# Sequence changes in a minibinder against a DUF2147 protein

The target is a DUF2147 domain-containing protein from Acetobacteraceae.

Target sequence: MGVCLSALSPAHLSLARAAGSAADDPIGIWTGTLVADRGICPETRAPSTLQIGAKRIAFTPADGAQTLHGTRDGAQGTFHAQLVLSDMNHKPFPMVFEARPSGDTMAGTYGTPRCRAHVVMTRPESHGLSHFLGH

Starting binder sequence: MRYVKVTKPVEAEDKNGEKKLLIYDVFGYIDDETGEIDDGVYFLNISSDPDVKLSKEVEKEVEEKLKEALLEKYKEEKEEELQ

Every structure here is a computed prediction, and every outcome is judged from the modelled interface rather than measured.

Mutant 1. Y29W, in the binder's second strand, gives a large predicted loss. Y29 hydrogen bonds to the backbone of target I40 and rests against target I40, F93 and R114. With tryptophan, the binder has no reliable placement, perhaps because the larger ring fits poorly and lacks the hydroxyl.

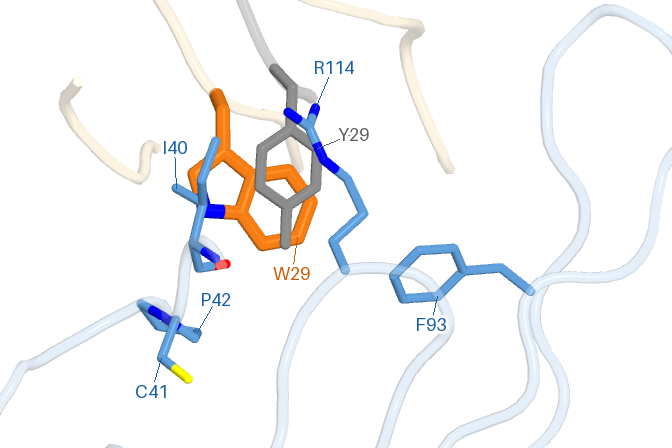
Y29W beside target I40, C41, P42, F93 and R114, with the old side chain gray, the new one orange and target residues blue. In every panel, a dashed line is a polar contact in that particular model; the text follows the consensus of the predictions, so the two can differ.

Mutant 2. D25V, also in the second strand, is predicted to be severely damaging. D25 only grazes target Q66, yet the complex becomes uncertain with valine. So light a contact does not explain the loss.

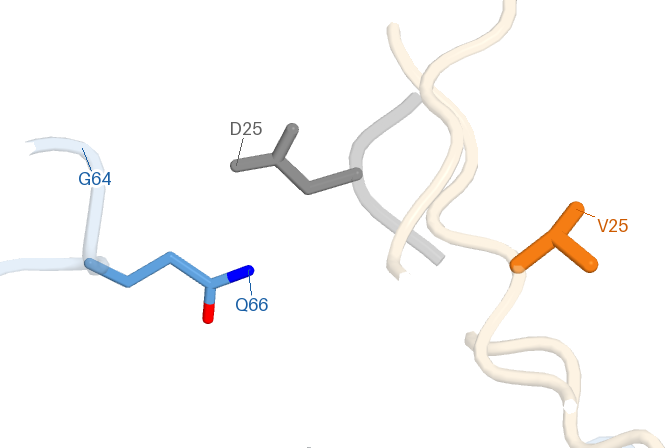
D25V with target G64 and Q66.

Mutant 3. D38Y, in the third strand, is predicted to be advantageous and becomes the parent sequence. D38 forms a salt bridge with target R114, which the tyrosine merely brushes. The binder shifts, and its G40 gains a backbone-to-backbone hydrogen bond with target M88. Binder D39 gives up a salt bridge with target K91 and settles against target F93, near the like charge of target D87, while binder Y42 leaves target D87 and F93. The benefit probably comes from this new seating more than from the tyrosine's own contact.

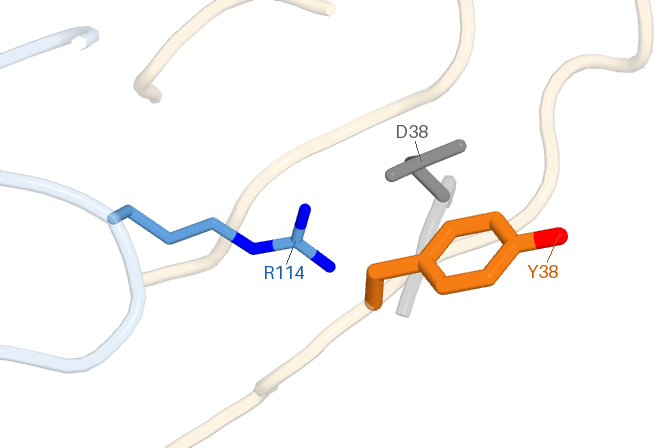
D38Y beside target R114.

Mutant 4. A large predicted loss follows from Y42F in the third strand. Y42 lies against target M88, whereas phenylalanine meets target D87 and F93, and neighboring binder F43 loses target L85. Removing the hydroxyl appears to favor a poorer arrangement of the strand.

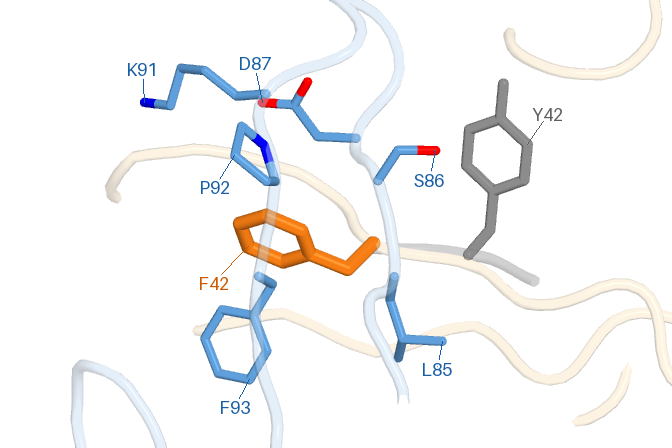
Y42F with target L85, S86, D87 and F93.

Mutant 5. Y29W+D39L is predicted to be highly damaging. It replaces both the tyrosine that bonds to target I40 and the third-strand aspartate that now forms a salt bridge with target R114, and no dependable complex emerges. Y29W alone is already costly in the starting design, so the leucine's share is unknown.

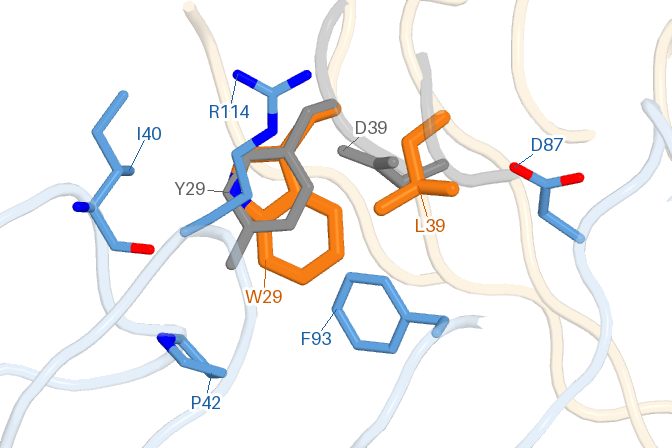
Y29W+D39L with target I40, D87, F93 and R114.

Mutant 6. V41E, in the third strand, brings a large predicted loss. V41 sits against target L85, D87 and F93, and glutamate leaves the binding mode unresolved. A carboxylate plausibly suits neither the two hydrophobic side chains nor the acidic one.

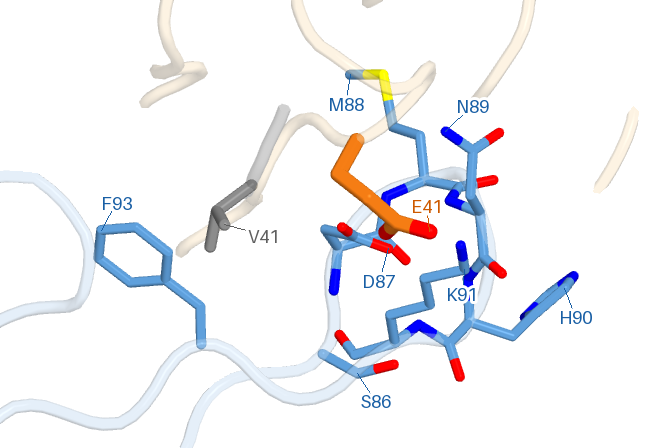
V41E with target S86, D87, M88 and F93.

Mutant 7. For F43L+E63A, the predicted loss is large. F43, in the third strand, contacts target Q66 and L85, but leucine makes no lasting contact. In the helix, A63 still touches target M88, as E63 does. The binder moves, and the backbone hydrogen bond with target M88 passes from binder G40 to V41. The missing ring is the likelier cause, although neither change is tested alone.

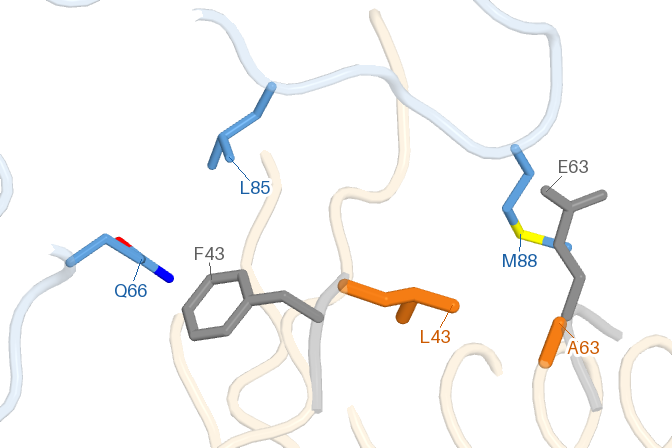
F43L+E63A with target Q66, L85 and M88.

Mutant 8. G40L is predicted to be severely damaging. This third-strand glycine bonds through its backbone to target M88, and with leucine the binder cannot be placed reliably. The close approach of the two backbones may leave no room for a bulky side chain.

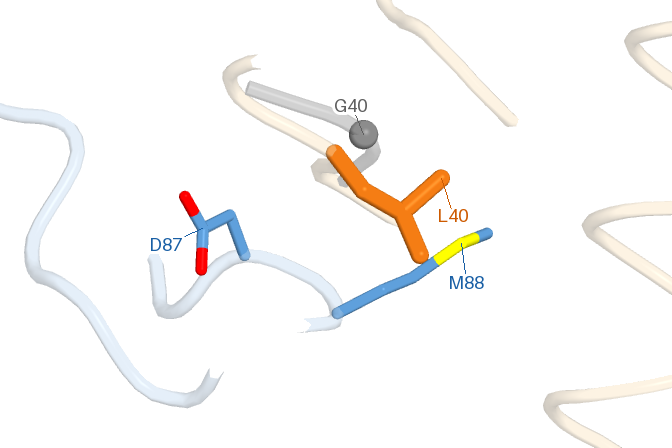
G40L beside target D87 and M88.

Mutant 9. V41L produces a large predicted loss. Leucine is hydrophobic like valine, but the fit against target L85, D87 and F93 gives way to an uncertain complex. Taken with V41E, this suggests a need for valine's compact, beta-branched shape, which also suits a strand.

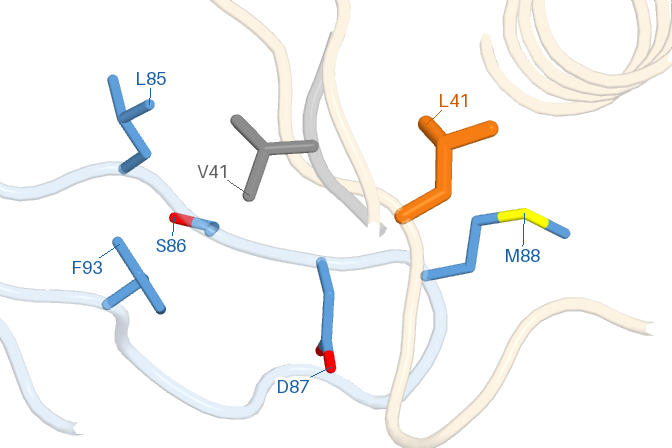
V41L with target L85, D87, M88 and F93.

Mutant 10. M1F+Y29T is predicted to be strongly damaging. M1, in the binder's N-terminal loop, and Y29 both lean on target I40, and the mutant finds no convincing position. Threonine is probably too short to replace the tyrosine's contacts, but its effect cannot be separated from that of M1F.

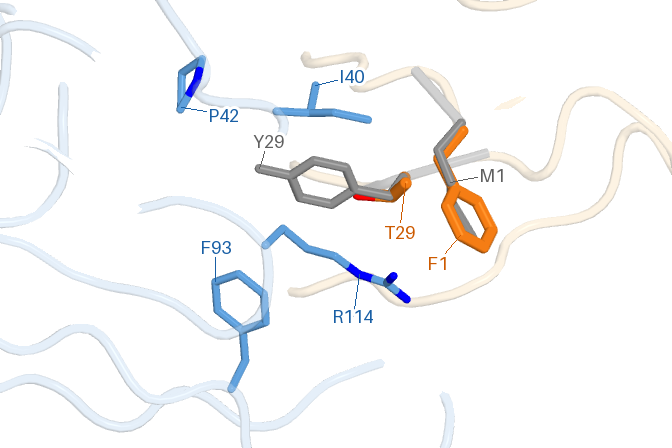
M1F+Y29T with target I40, P42, F93 and R114.

Mutant 11. The result of R2H+Y29F is a large predicted loss, with no trustworthy model of the complex. R2, in the first strand, has no persistent target contact. Phenylalanine keeps the ring of Y29 without its hydroxyl, which points to the hydrogen bond with target I40 as important, though R2H may contribute.

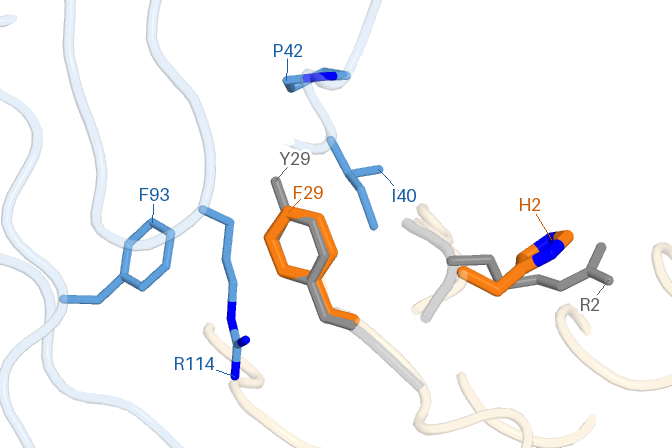
R2H+Y29F with target I40, P42, F93 and R114.

Mutant 12. M1I is predicted to be damaging, though less so than the losses above. Isoleucine still touches target I40, but the binder shifts and its Y29 loses the hydrogen bond to that residue. Binder D39 leaves target F93 and regains its salt bridge with target K91, which apparently does not compensate. The flexible methionine may help Y29 stay in position.

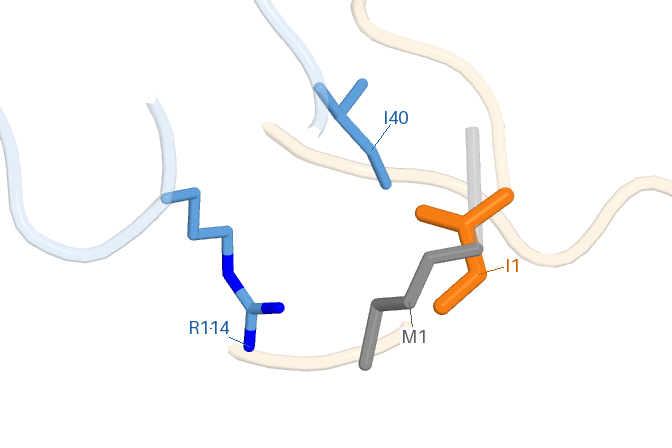
M1I beside target I40 and R114.

Mutant 13. F27Y, in the second strand, causes a large predicted loss. F27 rests on target L85 and F93, and one added hydroxyl makes the docking uncertain. A likely reason is the cost of burying a polar group against this hydrophobic pair.

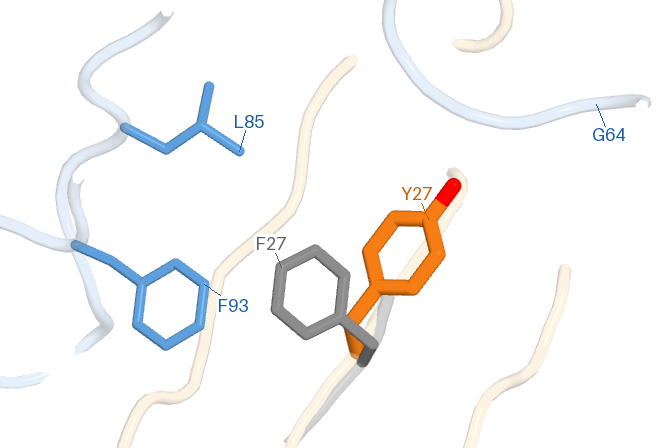
F27Y with target G64, L85 and F93.

Mutant 14. D39V+F43L is predicted to be highly damaging. The changes remove the salt bridge to target R114 and the ring that lies on target Q66 and L85, and no clear binding mode remains. Both mutants containing F43L fare badly, but each carries another change, so the blame stays unassigned.

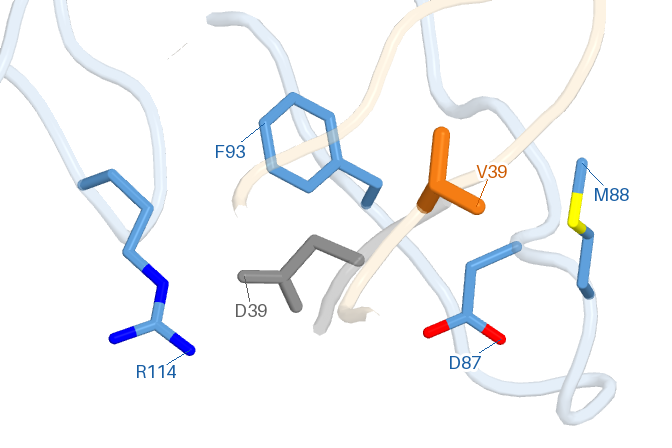
D39V with target D87, M88, F93 and R114.

Mutant 15. With V41K comes a large predicted loss. Lysine could in principle pair with target D87, one of the valine's contacts, yet the binder has no reliable placement. Acidic, hydrophobic and basic replacements are all longer than valine and all costly, so shape seems to matter more than charge.

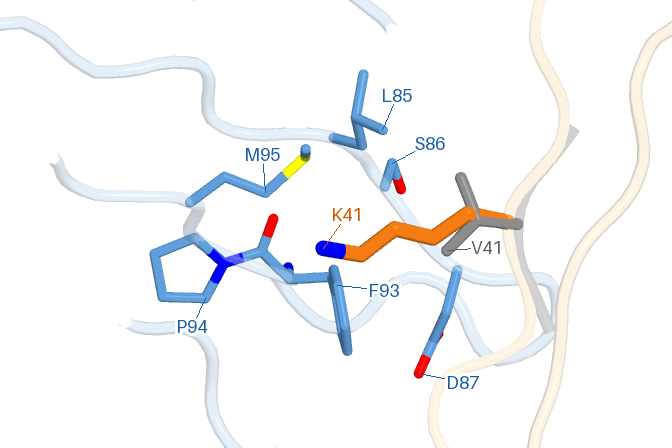
V41K with target L85, S86, D87 and F93.

Mutant 16. Y29L+K67M is predicted to be severely damaging, and the complex is poorly defined. Leucine cannot supply the tyrosine's hydrogen bond to target I40, while K67M alters a helix residue that touches target M88. The result matches the other replacements of Y29 without excluding a role for K67M.

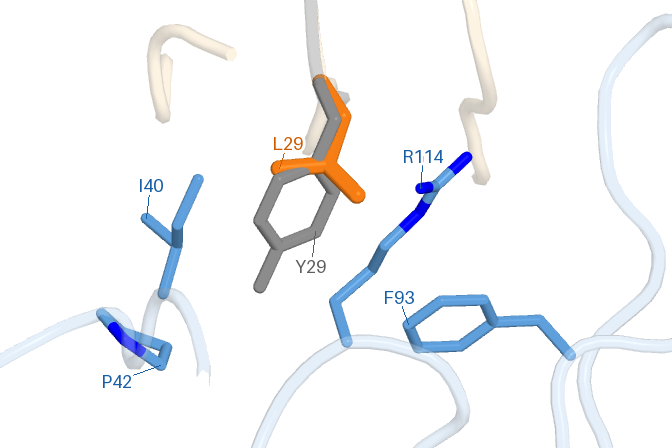
Y29L with target I40, P42, F93 and R114.

Mutant 17. F43Y yields a predicted gain and joins D38Y in the parent sequence. Tyrosine contacts target Q66 and L85 just as phenylalanine does, so the contacts do not explain the gain. A hydroxyl may be more comfortable near polar target Q66 than at the hydrophobic site of binder F27, but no new hydrogen bond appears.

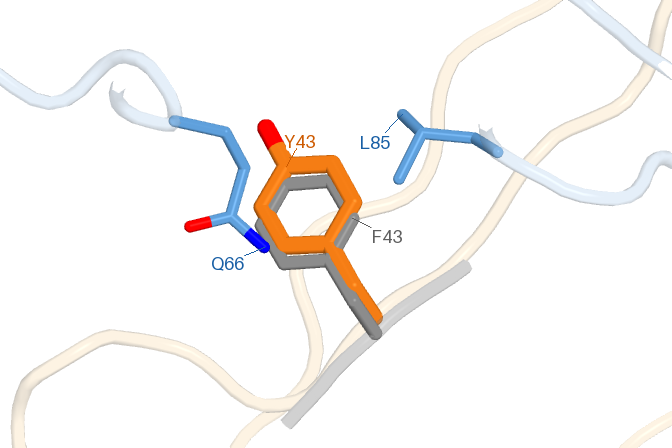
F43Y beside target Q66 and L85.

Mutant 18. Y38E+D39Q is predicted to be advantageous, and both changes enter the parent sequence. E38 only skims target R114, like the tyrosine before it. D39 forms a salt bridge with target R114 but lies near the like charge of target D87. Neutral Q39 hydrogen bonds to both and keeps the contact with target F93, while binder M1 moves from target R114 back to I40. Trading repulsion for a hydrogen bond is a plausible source of the gain, although the two changes are not separated.

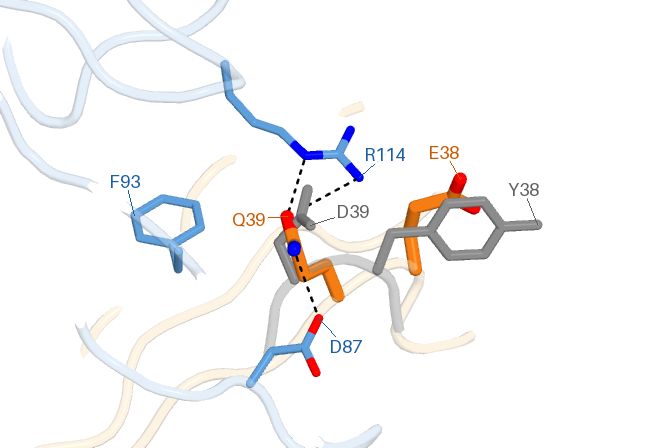
Y38E+D39Q with target D87, F93 and R114.

Mutant 19. D25I gives a large predicted loss. As with valine, replacing an aspartate that hardly reaches target Q66 leaves the complex uncertain. The contacts offer no explanation, but both results suggest that a branched hydrophobic side chain is unsuitable here.

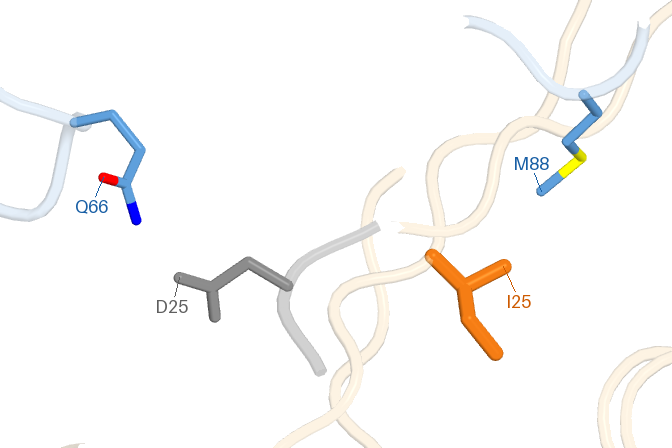
D25I with target Q66 and M88.

The best design is mutant 18, which differs from the start by D38E+D39Q+F43Y. It represents a large predicted gain over the starting binder, and its interface is modelled with confidence.

Final binder sequence: MRYVKVTKPVEAEDKNGEKKLLIYDVFGYIDDETGEIEQGVYYLNISSDPDVKLSKEVEKEVEEKLKEALLEKYKEEKEEELQ

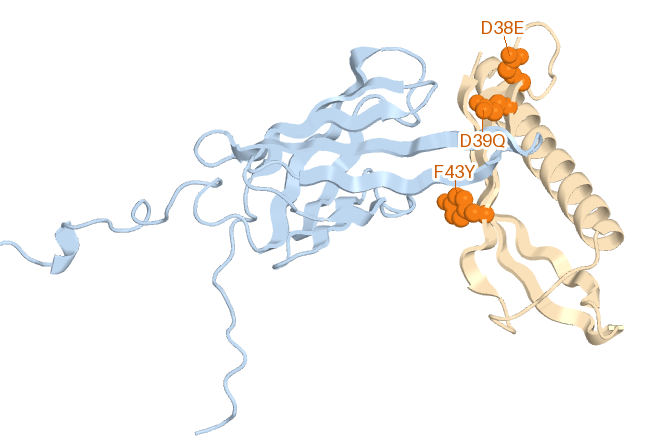
The whole final complex, with the target pale blue, the binder pale orange and the side chains of D38E+D39Q+F43Y as orange spheres.

The predictions favor a binder that covers target L85 and F93 with closely fitted hydrophobic side chains: phenylalanine at binder position 27 and valine at 41. Beside them, they favor an aromatic ring at 43, preferably tyrosine, against target Q66 and L85. The target loop carrying I40 and P42 is met by binder M1, Y3 and Y29, with Y29 providing both a ring and a hydrogen bond to the target backbone. Target M88 takes a backbone hydrogen bond from binder G40 and is flanked by binder Y42, E63 and K67. Between the opposite charges of target D87 and R114, the best model places a neutral hydrogen-bonding glutamine at binder position 39, accompanied by glutamate at 38.

The predictions argue against longer side chains at binder position 41, bulk at 40, isoleucine at 1, branched hydrophobic residues at 25 and, mostly from paired changes, replacing Y29. Even a single hydroxyl depends on its setting: it is favored at 42, 43 and probably 29, and best avoided at 27.